# Side-chain replacements in a minibinder against ThsB

The target was the Thoeris protein ThsB TIR-like domain-containing protein.

Target sequence: MAHKCFISFKTQDHDYKKHIHDKLDVDMIDKSLHEPINSDDEDYIMRKIRENYLSDSTVTIFLIGTQSAENSFSQNQTFIKRELQASLYHGANNTKNGILGIVLPDMSNSVYLGTNNCLTCGGSHTIVKIDDLTVVKEFSYNYYIPKDKCSWSEDDRYCVLTTWEDFCTNPNYYIDQAFDKRGHAISGSTKVKP

Starting minibinder sequence: MSEKKKELIEAIKEVIEILEELDDLPPYFNPPQAIKVFKRIIREIKSYTISELRKILEQMKIQFPYEAFSKMVNPLIEILKGDDDDDN

Modelled complex:
């Protein structure tokens, strides 16, 4: 089934958003948060972002580009962080969105660092660098949900992660995976505002 | 046992104490797992060469990719620098 998506992205990555709409035929909302919502009431802020921007979307696609990191110099991350916060928010008359991160080509070598031997278990693990140097905290804190284990499985993650190339090959597969996380037990362990 | 290894043990104990007191940590950093590795290093330190210890410590920065943790590990690696011929 096709699911309606909201796209959270930095302005420099607009052409990827356009490709998702025009070439991949993803059902998506064409709005972006661009002004602060002045309130001390976080529930009100989250409701307004849902009403005015997320609308009836059920999956938020987050484009991971070179300016998407928490620790990104000269970047104001307030709006993408608020979009992800609202996506994670669950309240009265509000169902949270699945979160799909797409690693854009220029970030692939920064996120996917190959394999390494694990000092704890002796096995080999792939290294996926999802931290303040690659994404905002709203993504990384929900991709690595704390477990006392040396590696994370999909059952330990709310956020789904894929590459641009793999997404383009089968967009609905990854959108469906992110949508399905909404009903997974891990959904109860997310953190809205890290 | 070498003086470098004795100094490393004491420095690792200090890092373990710091790690045990940390809170509000990012979820991708796992102090209990890092502490397990440090405790094994202390327990088995006589069986490691200086070169092997440096390699393990460098690998810890990769496995536990948190900037503050790397700053704790870098001084440990510095203890082991210099002439390491006593690993033969």

All the structures and outcomes described here were computed, and none was measured in an experiment.

## Trial 1: F64S

Replacing the binder's F64 with serine gave a design that was expected to be a much weaker binder than the starting one. F64 sat in a loop just after helix 3 and only grazed the target's T120. With serine there, the binder could not be placed reliably on the target. So faint a contact does not explain so large a loss. The aromatic ring may have supported the binder's own structure, a job that a small, polar serine would do poorly.

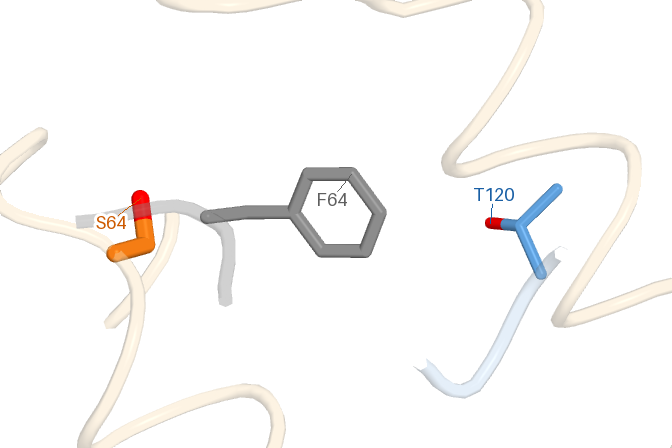
F64S is overlaid on the earlier pose near the target's T120, with the old side chain in gray, the new one in orange and the target in blue. In every panel, a dashed line is a polar contact in that particular model; the text counts only contacts that most of the models share.

## Trial 2: Q63K

With Q63K, in helix 3, the design was predicted to bind far worse. The original glutamine lay against the target's C118 and formed hydrogen bonds with T120 and the backbone of L119. The lysine variant had no dependable bound structure. A glutamine amide can both donate and accept hydrogen bonds, whereas the charged tip of lysine can only donate, so the site probably depended on the amide's particular arrangement of polar atoms.

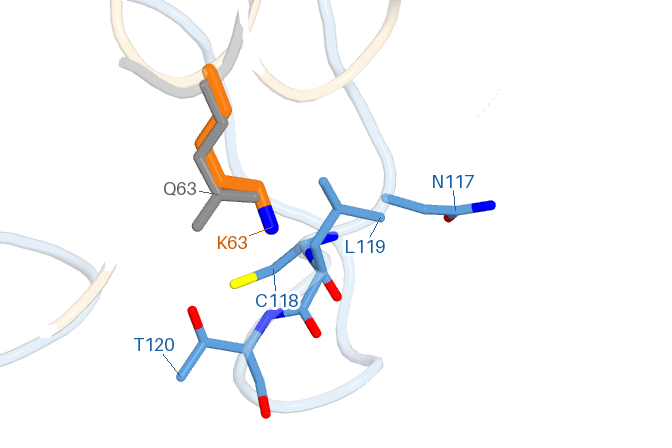
Q63K is overlaid on the earlier pose beside target residues N117, C118, L119 and T120.

## Trial 3: Y28F and Q59L

Together, Y28F and Q59L were expected to make a much weaker binder. Y28, in the loop before helix 2, had rested against the target's D131, S140 and Y144, while Q59 in helix 3 had touched the target's L119. After the replacements, the binder's position was uncertain. Each removed a polar group, the tyrosine hydroxyl in one case and the glutamine amide in the other, but their effects could not be separated.

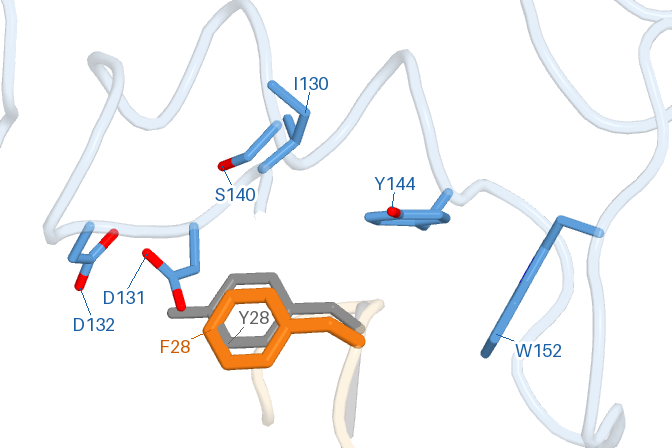
Y28F is shown among target residues including D131, D132, S140 and Y144.

## Trial 4: Y28H and V37Y

The design carrying Y28H and V37Y was predicted to bind far worse. Histidine offered a smaller, more polar ring where Y28 had met the target's D131, S140 and Y144. In helix 2, a bulky tyrosine replaced the compact V37 that had leaned on the target's L119. No convincing complex emerged. A poorer fit at the first site or crowding at the second could have been responsible.

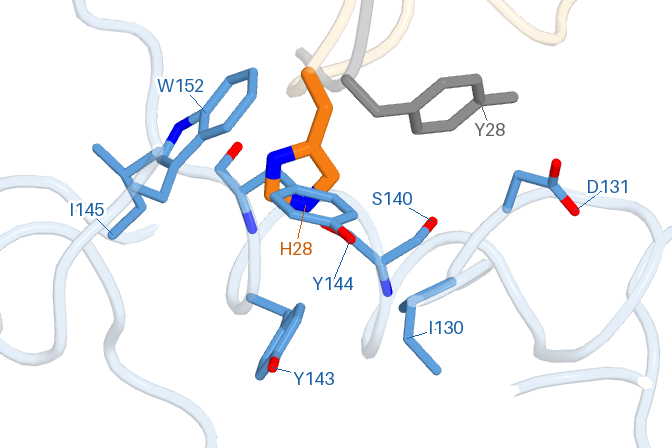
Y28H is overlaid on the earlier pose near target residues including D131, S140, Y144 and W152.

## Trial 5: N30D and Q59M

Pairing N30D with Q59M yielded what was expected to be a much weaker binder. The binder's loop residue N30 had hydrogen-bonded to the backbone of the target's K147 and K149, and Q59 had lain against the target's L119. The variant's placement was too uncertain for new contacts to be read. Aspartate resembles asparagine in shape, but it lacks the amide hydrogen donor and carries a negative charge, which might have upset those backbone bonds. This trial could not distinguish that possibility from an effect of the methionine.

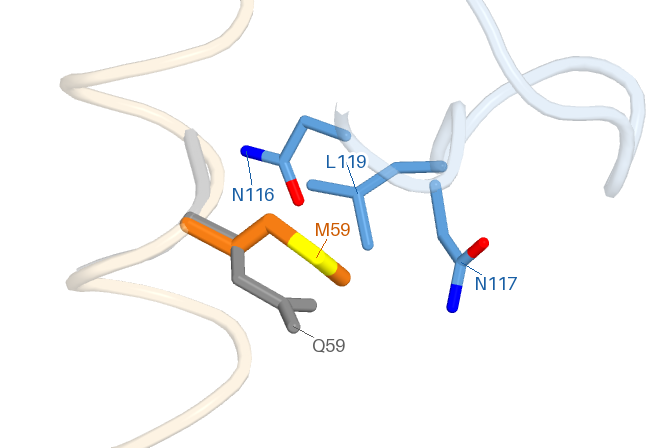
Q59M is overlaid on the earlier pose next to the target's N116, N117 and L119.

## Trial 6: R40E and I62V

After R40E and I62V, the design was predicted to bind worse. R40 in helix 2 had formed a hydrogen bond to the backbone of the target's L119, and I62 in helix 3 had just brushed the target's N116 and I127. The variant lacked a well-defined binding position. Glutamate reverses arginine's charge and cannot donate a hydrogen bond to a backbone carbonyl, while valine trims a carbon from isoleucine. Either might have contributed, and the starting sequence remained the best design so far.

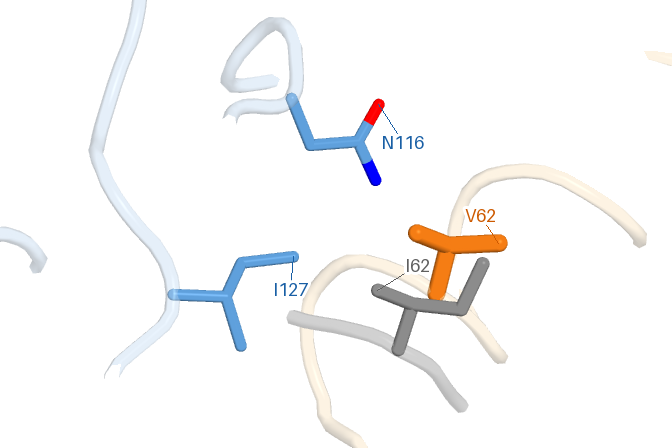
I62V is shown beside the target's N116 and I127.

## Trial 7: Y28F and P32K

Combining Y28F with P32K was expected to give a much weaker binder. Y28 had nestled against the target's D131, S140 and Y144, whereas P32, near the beginning of helix 2, had made only a marginal contact with the target's D148. The variant could not be positioned with confidence. Two unfavorable pairs had now included Y28F, which hinted that the hydroxyl mattered. However, exchanging a rigid proline for lysine could also have loosened the start of the helix.

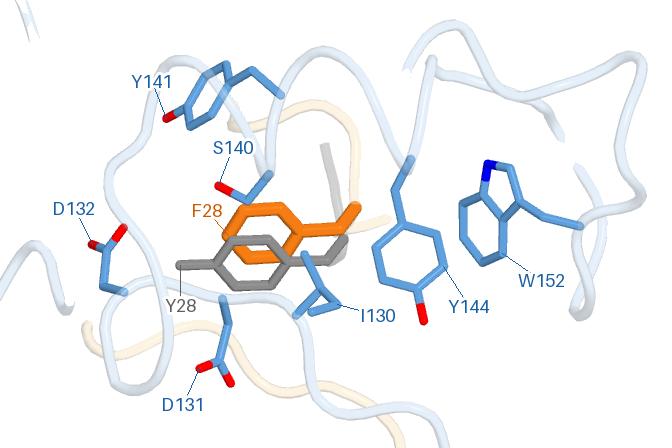
Y28F is shown with neighboring target residues including D131, S140, Y141 and Y144.

## Trial 8: Q33H

With Q33H in helix 2, the design was predicted to bind better. Glutamine had hydrogen-bonded to the target's T120 and D148 and touched K149, while histidine simply rested against T120. Elsewhere, the binder's Q59 gained a hydrogen bond to the backbone of the target's N117. The binder's P27 lost contact with the target's P146, and N30 lost its bonds to the backbone of the target's K147 and K149.

Those losses made the improvement hard to explain from contacts alone. The flat, less flexible histidine may have seated the binder more favorably against the target loop around T120. Q33H was carried forward, and this variant became the best design so far.

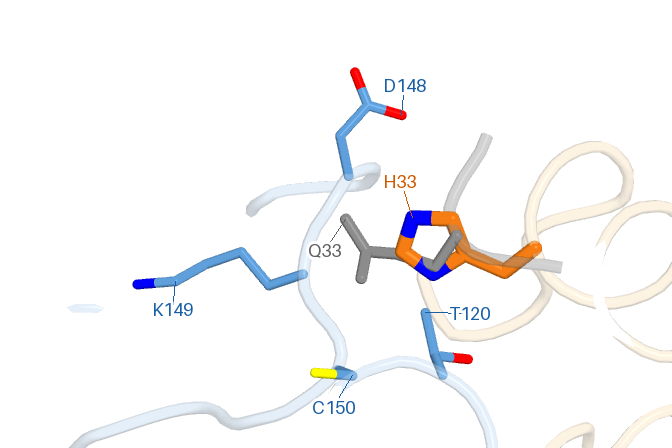
Q33H is shown beside target residues T120, D148, K149 and C150.

## Trial 9: P31K

Adding P31K produced a design expected to be a weaker binder than the best design so far. Neither proline nor lysine at this position, at the start of helix 2, touched the target consistently. Nearby contacts actually grew: the binder's P27 returned to the target's P146, N30 regained its bond to the backbone of K149, and H33 formed a hydrogen bond with D148. These gains did not account for the outcome. Proline restricts the backbone and is often well suited to the first turn of a helix, so it may have been helping to hold the binder in shape.

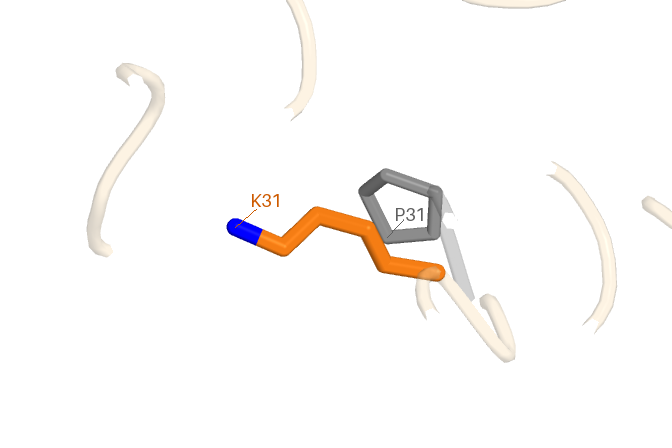
P31K is shown with no target residue near enough to be drawn.

## Trial 10: K36Y and E67K

The design with K36Y and E67K was predicted to bind far worse. K36 in helix 2 had only skimmed the target's T120, and E67 in helix 4 had hydrogen-bonded to the target's N71. With both replaced, there was no trustworthy picture of the complex. Turning glutamate into lysine reversed a charge and removed a hydrogen-bond acceptor, while tyrosine brought a broad ring close to T120. Neither could be singled out as the cause.

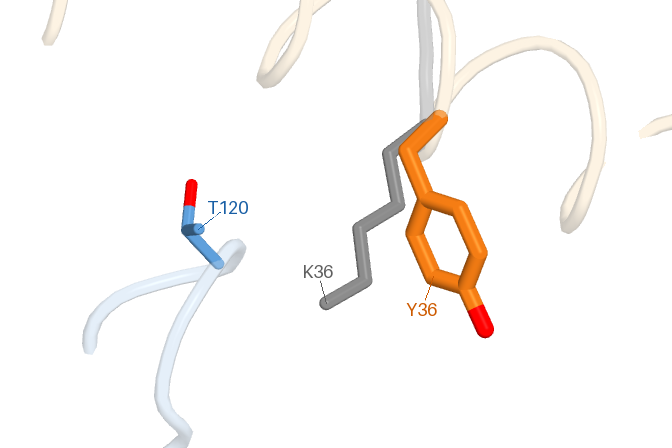
K36Y is overlaid on the earlier pose near the target's T120.

## Trial 11: Q59M

With Q59M as the only replacement, the design was predicted to bind about as well as the best design so far. The binder's Q59 had touched the target's L119 and hydrogen-bonded to the backbone of N117. Methionine gave up that bond, kept the L119 contact and added one with N116. Its flexible, nonpolar side chain may have made up in packing what it lost in hydrogen bonding, but Q59M was not kept. The result cast more suspicion on N30D in trial 5, although that earlier design had lacked H33.

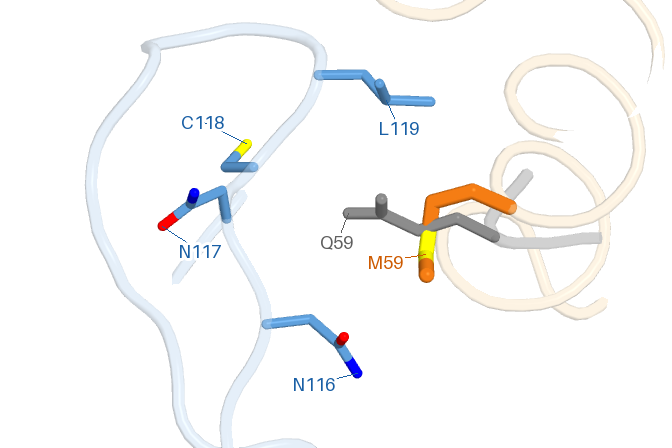
Q59M is shown alongside target residues N116, N117, C118 and L119.

## Trial 12: K36E

The K36E variant was expected to be neither a stronger nor a weaker binder. Lysine's faint contact with the target's T120 disappeared, and glutamate found no regular partner on the target. Tolerance of a full charge reversal suggested that this helix 2 position sat at the edge of the interface and did not need a positive charge. The best design so far retained K36.

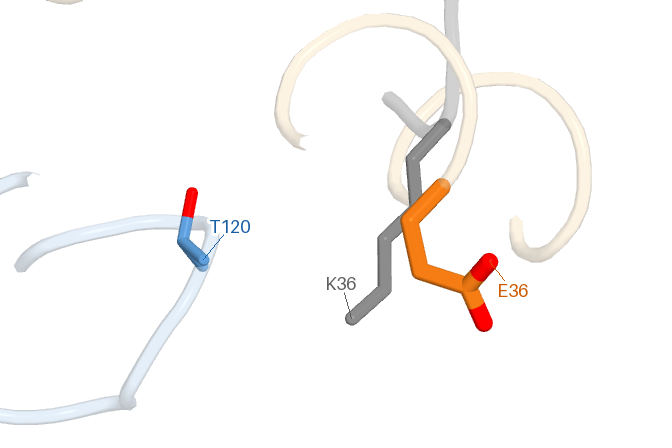
K36E is shown near the target's T120.

## Trial 13: Y28L

On its own, Y28L was expected to make a much weaker binder. In the best design so far, the binder's Y28 lay against the target's D131, Y141 and Y144. With leucine, the binder had no reliable placement. This replacement isolated the importance of position 28, since no second change could share the blame. Leucine is hydrophobic but has neither a flat ring nor a polar tip. A need for both would fit this result and the earlier phenylalanine and histidine variants, though those had carried other replacements.

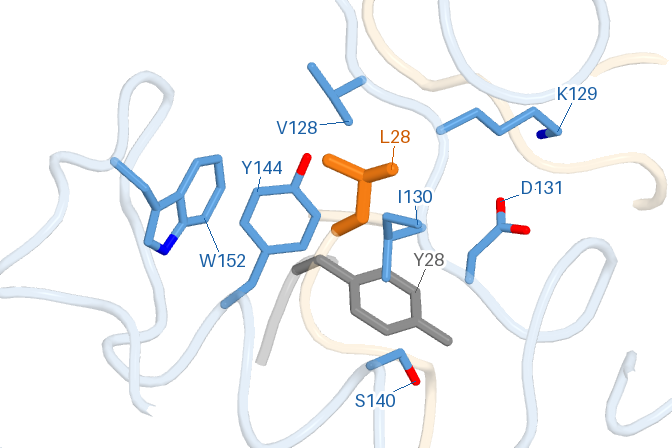
Y28L is shown among target residues including D131, S140, Y144 and W152.

## Trial 14: K55E and P65F

Together, K55E and P65F were predicted to make the design bind better. Position 55 in helix 3 had no persistent target contact as either lysine or glutamate. In the loop after that helix, P65 had touched only the target's D131, whereas F65 spread across I127, K129, D131 and Y144.

A phenyl ring can cover nonpolar surfaces such as an isoleucine, a tyrosine ring and the hydrocarbon stem of a lysine, so the wider packing offered a plausible explanation. P65F was not tested alone, however, and K55E could have contributed through charge or helix stability. Both were carried into the new best design so far.

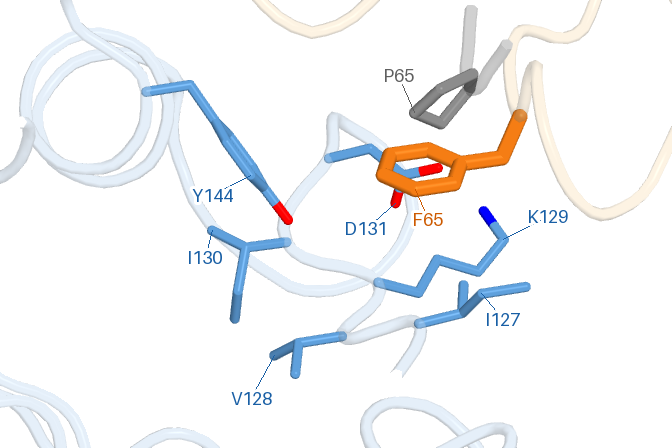
P65F is shown with target residues including I127, K129, D131 and Y144.

## Trial 15: Q63W

Introducing Q63W gave a design expected to be a weaker binder. The binder's Q63 had touched the target's C118 and L119 while hydrogen-bonding to T120 and the L119 backbone. Tryptophan covered a wider area, reaching N116, N117, C118, L119, H125 and I127, but made neither hydrogen bond. The extra surface apparently did not compensate. Together with Q63K, this suggested that the site favored glutamine's size and amide chemistry, and Q63 was retained.

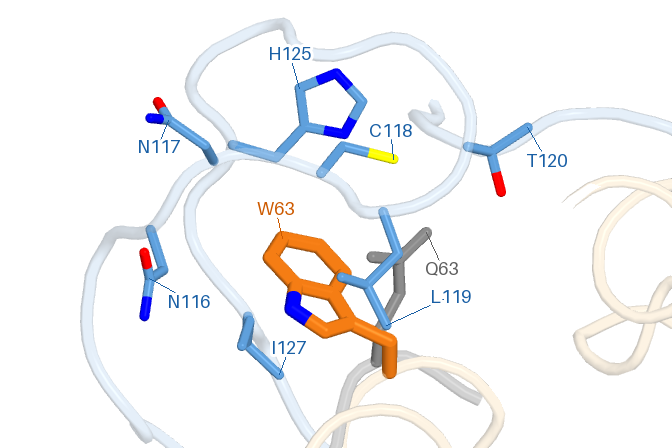
Q63W is shown among target residues including N117, C118, L119, T120, H125 and I127.

## The resulting design

The best design overall came from trial 14 and carried Q33H, K55E and P65F. It was predicted to bind far better than the starting design, with a confidently modelled interface.

Final sequence: MSEKKKELIEAIKEVIEILEELDDLPPYFNPPHAIKVFKRIIREIKSYTISELREILEQMKIQFFYEAFSKMVNPLIEILKGDDDDDN

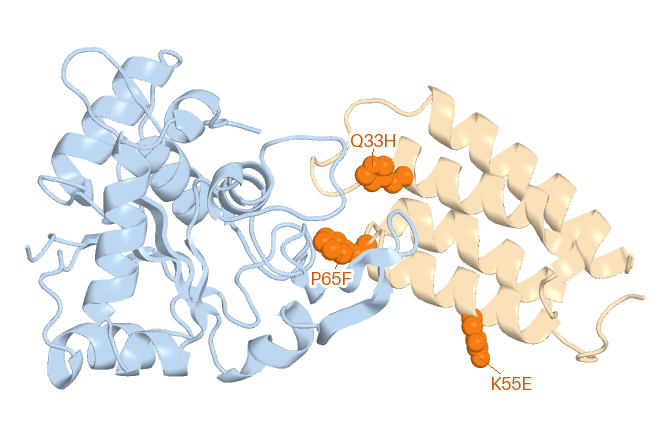
The whole final complex is shown with the target in pale blue, the binder in pale orange and the side chains that differ from the start as orange spheres.

## What the predictions favored against ThsB

One center of the modelled interface was the target's stretch from N117 to T120. The binder's V37, Q59, M60 and Q63 gathered around L119, while K36, R40, Q59 and Q63 made hydrogen bonds to the target backbone. Here the predictions favored nonpolar packing bordered by well-placed polar groups, especially glutamine at 63. Histidine was preferred to glutamine at 33, where it ended up against the target's T120, K149 and C150. Position 36 tolerated glutamate and position 59 tolerated methionine, neither with a predicted gain.

The other center lay around the target's D131, Y141 and Y144, which the binder met with rings. P26 and P27 rested on Y141, and Y28 lay against D131 and Y144 while hydrogen-bonding to the backbone of D132. F65, favored in combination with E55, extended this patch to the target's I127 and K129.

The predictions favored keeping Y28 and Q63, along with P31 and F64, which seemed to matter despite little or no target contact. The replacements to avoid most clearly were Y28L, P31K, Q63K, Q63W and F64S. Changes at N30, P32, V37, R40, I62 and E67 also called for caution, but each had been unfavorable only as part of a pair.